# Reshaping a minibinder against phage tail assembly chaperone G

The target is phage tail assembly chaperone G from Lactobacillales, or possibly one domain of it. Its site consists of two helical stretches and the loops that follow them.

Target sequence: MAISISFKVDGKMNTFKKDDIYFSDNIRAVKHTIVQSKFYNSDDPTPEKYEEMQDDFCEMIADIFNNEFSADQFKRGLSLSSHKKAEEIFTLALGGKVKKDEKEKK

Starting minibinder, 76 residues: SEETIERLREIYPDTLNLSEEELEEYGDSPPAFYLVINLMYQRAEGNFGAKREIARAAERAGNVRELKEIFEELLQ

Backbone model:
């Protein structure tokens, strides 16, 4: 299952592609889910710990794309309005399905 | 809190209200466990209390079936 993601690198939109999601990508996504759960279960959720959790999300995405870009490039280049695509990739890596525009059915 | 419980009640139908057929397929599946947790976090959006309850439940549960049981008890 081919995936792609687009974000700005040095002020220009770039598109990165991957031919499929592999088992190693699934393992990486599971690790991030555990990181999320540790943050939300924390007795002391600071902004720094929130940033660490989100840094791990960006590292996961970069790892899934074979580090063709760094986590920092991704973090700096992805707009908040485009973050949904990254979450879809995360869902796919966990073995889920991403349905095209479910709102069109209504 | 009441806000947290209300939010979790909104999340439950689309994540954990699984048929017997779905539970047979996914209830003991390790990949499905993390997928469901992820979907629940997405549906909780900015509600930190809901995310905390999801995380606490995920620490107690080992699969989707157990997660469903925990939330059914919590949301009575």
């Amino acid at each position: 299952m081919a995936i792609s993601i687009s974000f700005k690198v040095d002020g220009k939109m770039n598109t990165f592609k991957k031919d499929d999601i592999y088992f190693s990508d699934n393992i990486r996504a599971v690790k991030h889910t555990i990181v999320q759960s540790k943050f939300y279960n924390s007795d002391d959720p600071t902004p720094e710990k929130y940033e660490e959790m989100q840094d791990d999300f960006c590292e996961m995405i970069a790892d899934i794309f074979n580090n063709e870009f760094s986590a920092d490039q991704f973090k700096r280049g992805l707009s908040l309005s485009s973050h949904k695509k990254a979450e879809e990739i995360f869902t796919l890596a966990l073995g889920g399905k991403v349905k095209k525009d479910e709102k069109e059915k209504k | 809190s009441e806000e947290t419980i209300e939010r979790l009640r909104e999340i439950y139908p689309d994540t954990l209200n699984l048929s017997e057929e779905e539970l047979e397929e996914y209830g003991d599946s390790p990949p499905a466990f993390y997928l469901v947790i992820n979907l629940m976090y997405q549906r909780a959006e900015g509600n930190f209390g809901a995310k905390r309850e999801i995380a606490r439940a995920a620490e107690r549960a080992g699969n989707v079936r157990e997660l469903k049981e925990i939330f059914e008890e919590l949301l009575q």

The binder's third helix lies across both stretches, reaching from target V30 and T33 to target T91 and L94, while its fourth helix gathers around target Y40. All structures and outcomes here are computed, and none has been checked by experiment. Each round makes swaps in the current lead, which at first is the starting design.

## Round 1: L35->F/Y41->S

Both swaps fall in helix 3, where L35 rests against target L94 and G96, and Y41 contacts target Q36 and Y40 while hydrogen bonding to target S37. Predicted affinity decreases sharply, and the pair is dropped. The variant cannot be placed reliably on the target. Losing the ring at 41 or crowding the loop at 35 could each be responsible.

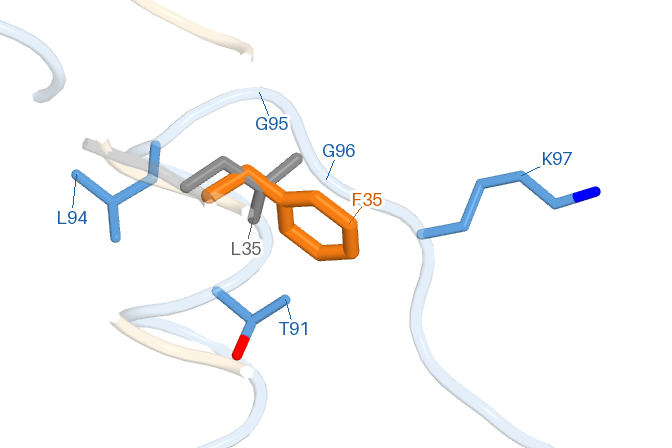
Binder L35->F near target T91, L94 and G96, with the old side chain gray, the new one orange and target residues blue. Dashes in these pictures mark polar contacts in a single prediction; the discussion ignores those that don't recur across predictions.

## Round 2: P31->Y/Q42->Y

In helix 3, P31 only grazes target L94, and Q42 hydrogen bonds to target T91. The two tyrosines are predicted to weaken binding and are not kept. No dependable bound structure emerges. The rings may be hard to accommodate, but their effects cannot be separated.

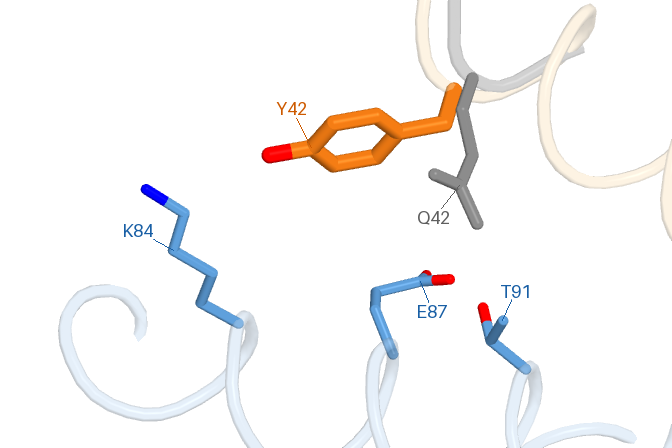
Binder Q42->Y with target K84, E87 and T91.

## Round 3: L35->A/F48->A

This round trims L35, which touches target L94 and G96, and helix 4's F48, which lies against target Y40 and P45. The result is computed to be strongly unfavorable, so the lead stands. The binder's position becomes uncertain, plausibly because it loses hydrophobic contact on both sides of the site.

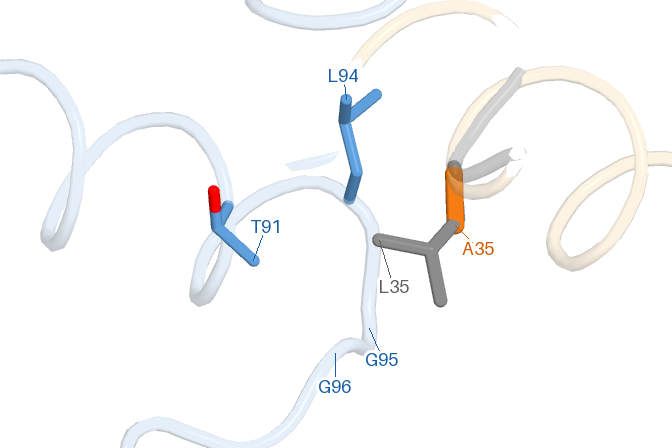
Binder L35->A, laid onto the earlier design's pose, with target T91, L94, G95 and G96.

## Round 4: L35->A

Here only L35 is shortened, where it meets target L94 and G96. Predicted affinity decreases, and leucine stays. Again there is no trustworthy placement; alanine is probably too short to reach this patch. The larger loss in round 3 suggests that F48 makes its own contribution.

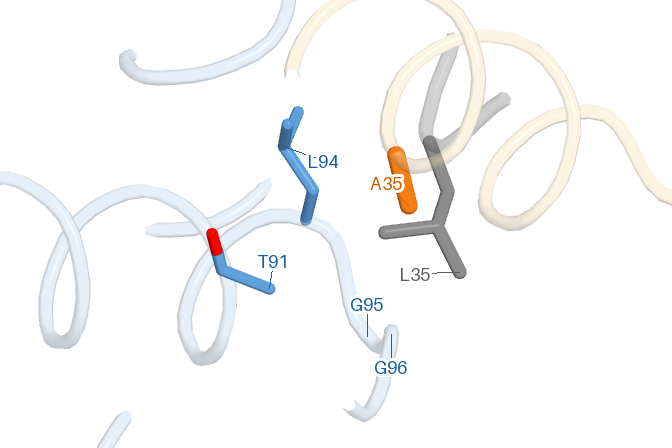
Binder L35->A beside target T91, L94, G95 and G96.

## Round 5: E73->D

E73 sits in helix 5 and has no consistent contact with the target. Predicted affinity is essentially unchanged, and the swap is not adopted. Aspartate finds no partner either, as one might expect when the same charge is kept away from the interface.

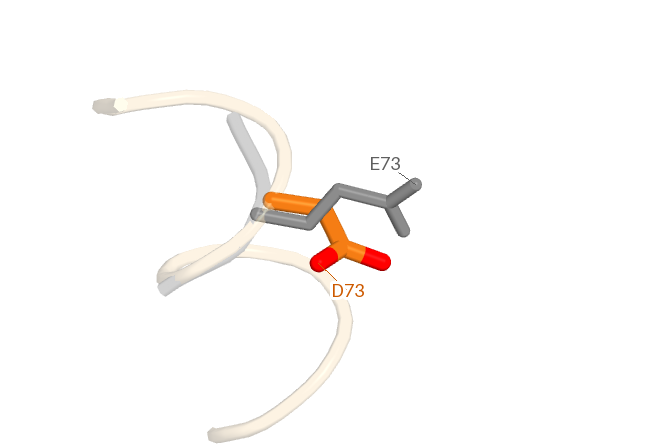
Binder E73->D, with no target residue near enough to draw.

## Round 6: D14->E/V36->K

Neither D14 in helix 1 nor V36 in helix 3 steadily touches the target. Together the swaps are predicted to strengthen binding, and this variant becomes the current lead. Binder E14 remains out of contact, while K36 just brushes target K106. These contacts do not explain the gain, and neither swap can be credited alone.

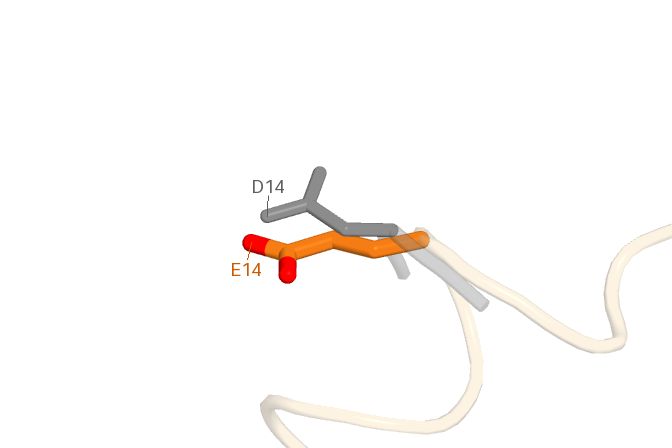
Binder D14->E, with no target residue close enough to show.

## Round 7: Y41->F

The swap removes the hydroxyl from Y41, which lies against target Q36, S37 and Y40 and hydrogen bonds to that serine. Predicted binding holds about level, so the lead keeps tyrosine. Phenylalanine touches the same residues without the hydrogen bond, suggesting that the ring matters more than its hydroxyl here.

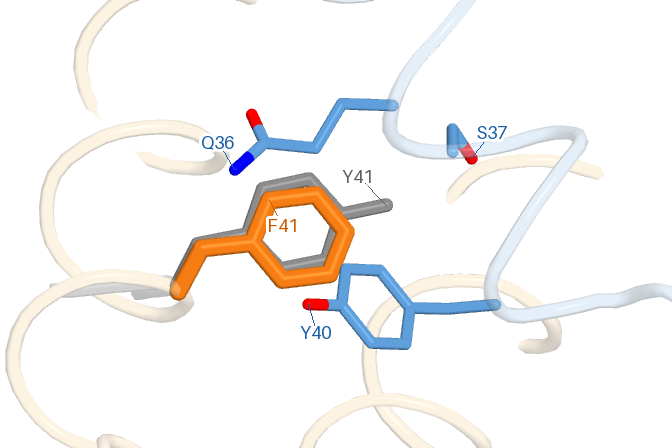
Binder Y41->F with target Q36, S37 and Y40.

## Round 8: A55->L

A55 in helix 4 nestles against target S37, Y40 and N41. Leucine is computed to be highly unfavorable and is discarded. With no reliable complex to inspect, the cause is uncertain, though leucine's branched shape may fit this helical surface poorly.

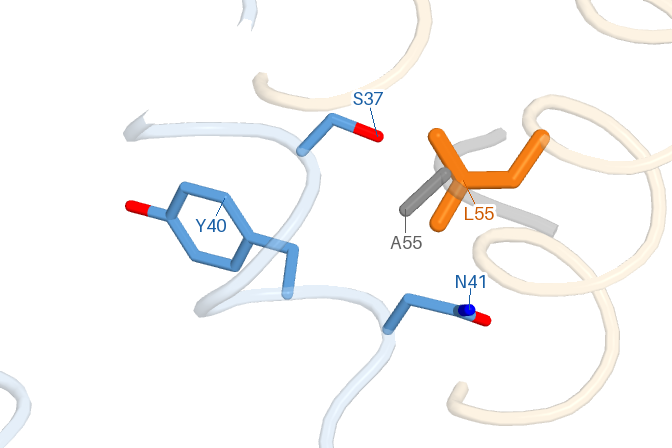
Binder A55->L facing target S37, Y40 and N41.

## Round 9: Q42->H/K51->Y

Q42 hydrogen bonds to target T91, while K51 in helix 4 lies along target Y40 and hydrogen bonds to it. Replacing both is predicted to weaken binding greatly, and the lead is unchanged. The model settles on no convincing arrangement. Rigid rings may be unable to reproduce the reach of these flexible side chains.

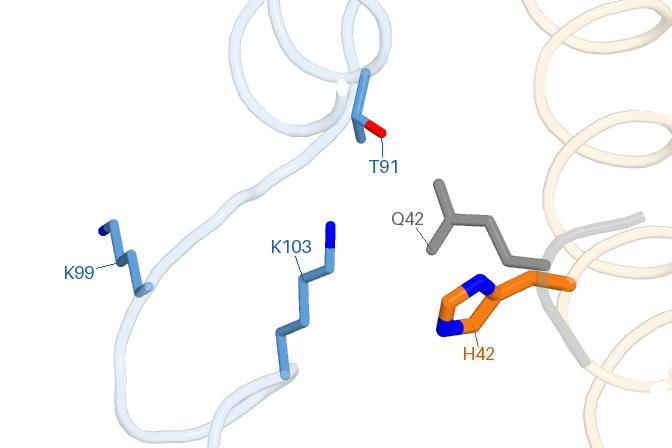
Binder Q42->H with target T91, K99 and K103.

## Round 10: Q42->A

This swap takes away the amide through which Q42 meets target T91. Predicted affinity decreases, so glutamine is retained. Alanine makes no lasting contact with the target, which points to a useful role for a polar group that can span the gap.

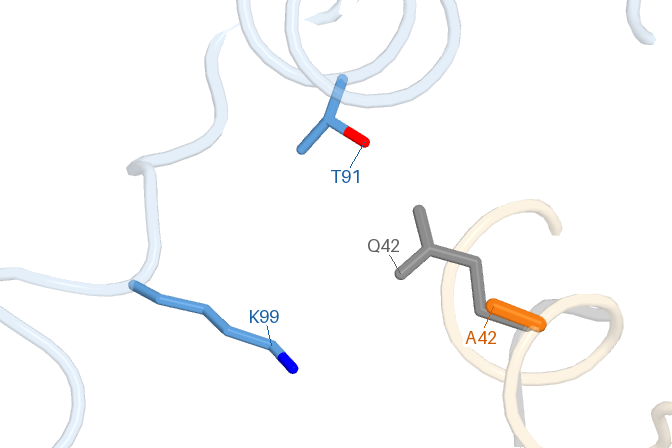
Binder Q42->A with target T91 and K99.

## Round 11: K51->V

Now K51 alone changes, at its packing contact and hydrogen bond with target Y40. Predicted affinity decreases steeply, and valine is rejected. The bound geometry is unresolved, but a short, branched residue probably cannot lie along the ring as lysine does. Valine is also less comfortable in a helix.

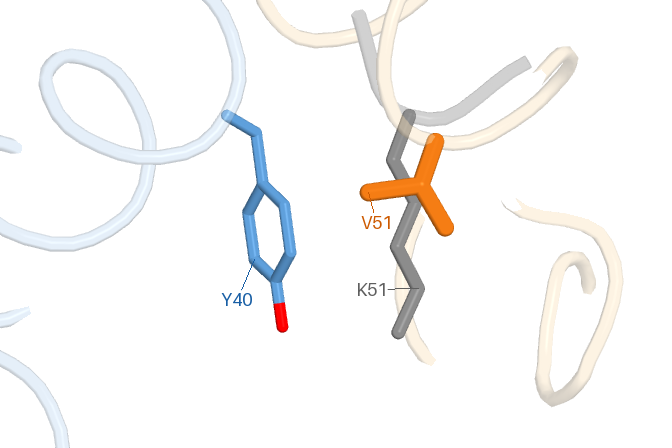
Binder K51->V next to target Y40.

## Round 12: L39->Y

L39 in helix 3 makes only glancing contact with target K105. Tyrosine is computed to be favorable and joins the current lead. It settles against target T91, so the longer aromatic side chain seems to turn a marginal position into part of the interface.

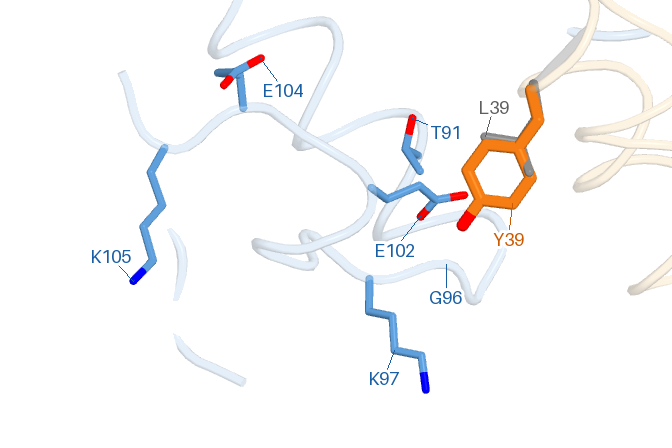
Binder L39->Y with target T91, G96, K97 and K105.

## Round 13: L35->Y/F48->Y

In the current lead, L35 contacts target L94 and G96, and F48 contacts target F39, Y40 and P45. Tyrosines at both are predicted to weaken binding severely, and neither is kept. Binder Y35 meets target T91, G96 and K105 but leaves target L94; binder Y48 keeps target Y40 and P45 but loses target F39. Each gives up a hydrophobic partner, and either loss could matter.

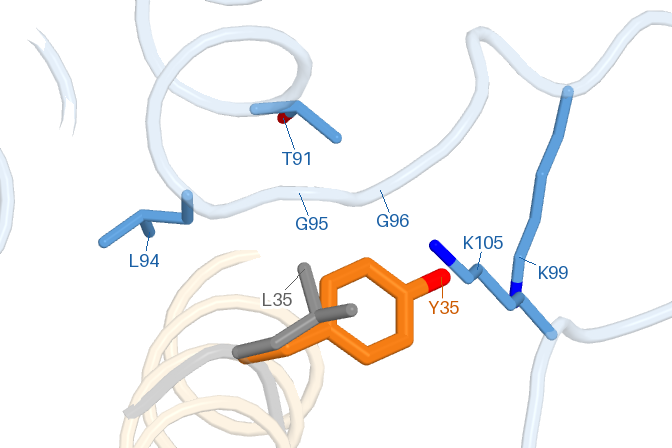
Binder L35->Y among target T91, L94, G96 and K105.

## Round 14: N38->F/F48->L

N38 in helix 3 hydrogen bonds to target T91 and touches target L94, while F48 covers target F39, Y40 and P45. The combination is computed to be very unfavorable and is set aside. No credible docking results. Phenylalanine cannot make asparagine's side-chain hydrogen bond and leucine offers no flat ring, so both swaps are suspects.

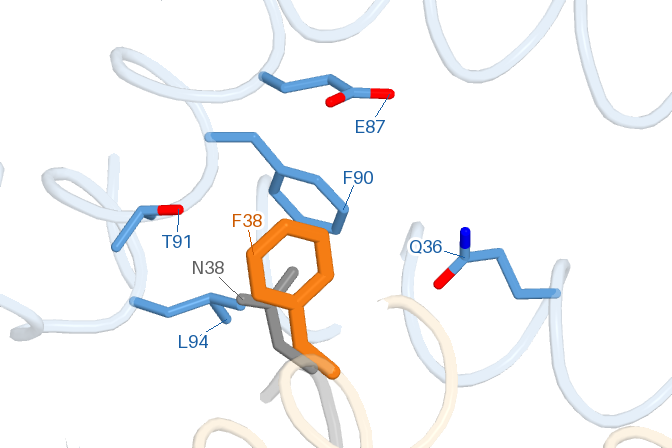
Binder N38->F with target Q36, F90, T91 and L94.

## Round 15: L35->A/E59->N

L35 lies on target L94 and G96, and E59 in helix 4 hydrogen bonds to target N41. A large decrease in predicted affinity follows, leaving the lead as it is. The variant has no well-defined binding mode. L35->A alone costs less in round 4, hinting that E59->N adds to the penalty, although that comparison involves an earlier lead.

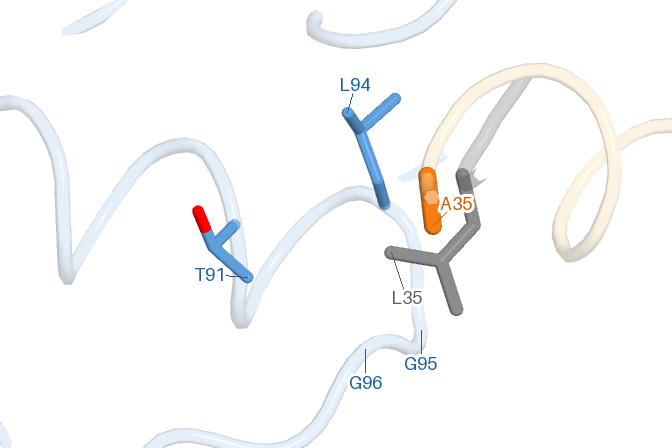
Binder L35->A with target T91, L94, G95 and G96.

## Round 16: A55->F

An aromatic side chain replaces the methyl of A55, which contacts target S37, Y40 and N41. Predicted affinity increases greatly, making this the current lead. F55 spreads over target Q36, S37 and Y40, with a backbone hydrogen bond to target N41. Given leucine's result, shape probably matters more than size: a flat ring may lie where a branched chain cannot.

The surrounding interface shifts too, and may share in the gain. Binder N38 now packs against target T91, binder Q42 hydrogen bonds to target E87, and binder R52 leans on target Y40. Meanwhile binder Y34, I37 and Y41 lose contact with target I34, T33 and Q36, respectively.

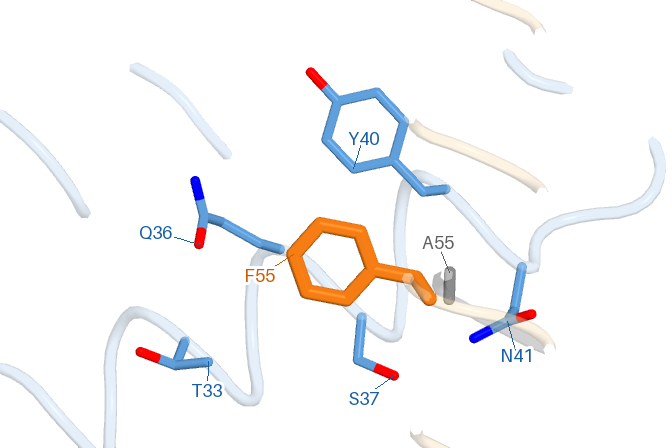
Binder A55->F with target Q36, S37, Y40 and N41.

## Round 17: N38->S

N38 sits against target T91 and L94 and hydrogen bonds to the threonine. Serine is predicted to weaken binding drastically, so asparagine remains. S38 hardly reaches either residue, and binder Q42 loses its bond to target E87, although binder Y41 gains one to target Y40. Polarity alone appears insufficient without the amide's length and geometry.

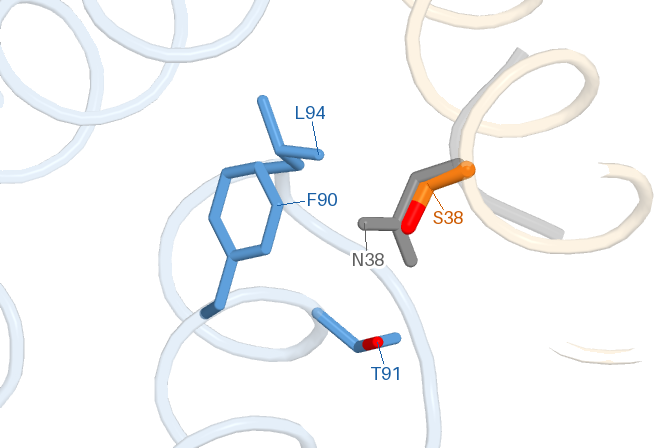
Binder N38->S with target F90, T91 and L94.

## What the target wants from a binder

The best design is the lead from round 16, carrying D14->E/V36->K/L39->Y/A55->F. Its interface is modelled with confidence, and its predicted affinity is far above that of the starting design.

Final sequence: SEETIERLREIYPETLNLSEEELEEYGDSPPAFYLKINYMYQRAEGNFGAKREIFRAAERAGNVRELKEIFEELLQ

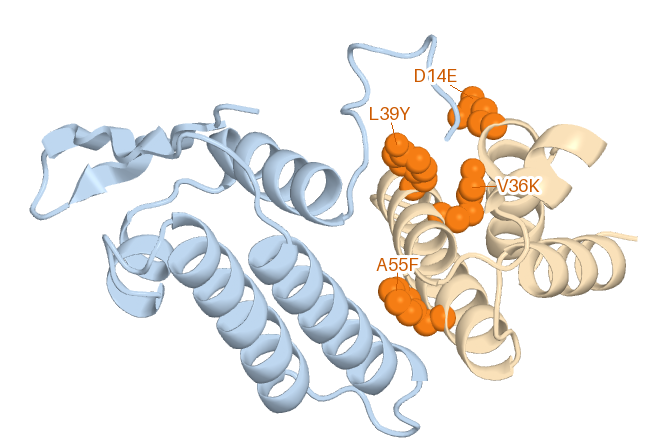
The final complex, with the target pale blue, the binder pale orange and side chains that differ from the start as orange spheres.

The predictions favor surrounding target Y40 with flat rings and long side chains. On the binder, that means phenylalanine at 48 and 55, lysine at 51 and an aromatic at 41. The hydroxyl of binder Y41 looks dispensable in an earlier lead, though this residue hydrogen bonds to target E87 in the final model. Binder R52, which bonds to the backbone of target Y40 and S42, is untested, as is binder Y34 on target V30 and T33.

Around target T91 and L94, they favor leucine at binder position 35, asparagine at 38, glutamine at 42 and tyrosine at 39, which also reaches the backbone of target K97 in the final model.

They disfavor shortening binder residues 35, 38, 42 or 51, and placing leucine at 55. Rings at 35, 38, 42 or 51 and replacements for F48 also fare poorly, but only paired swaps test them, so those warnings are less certain.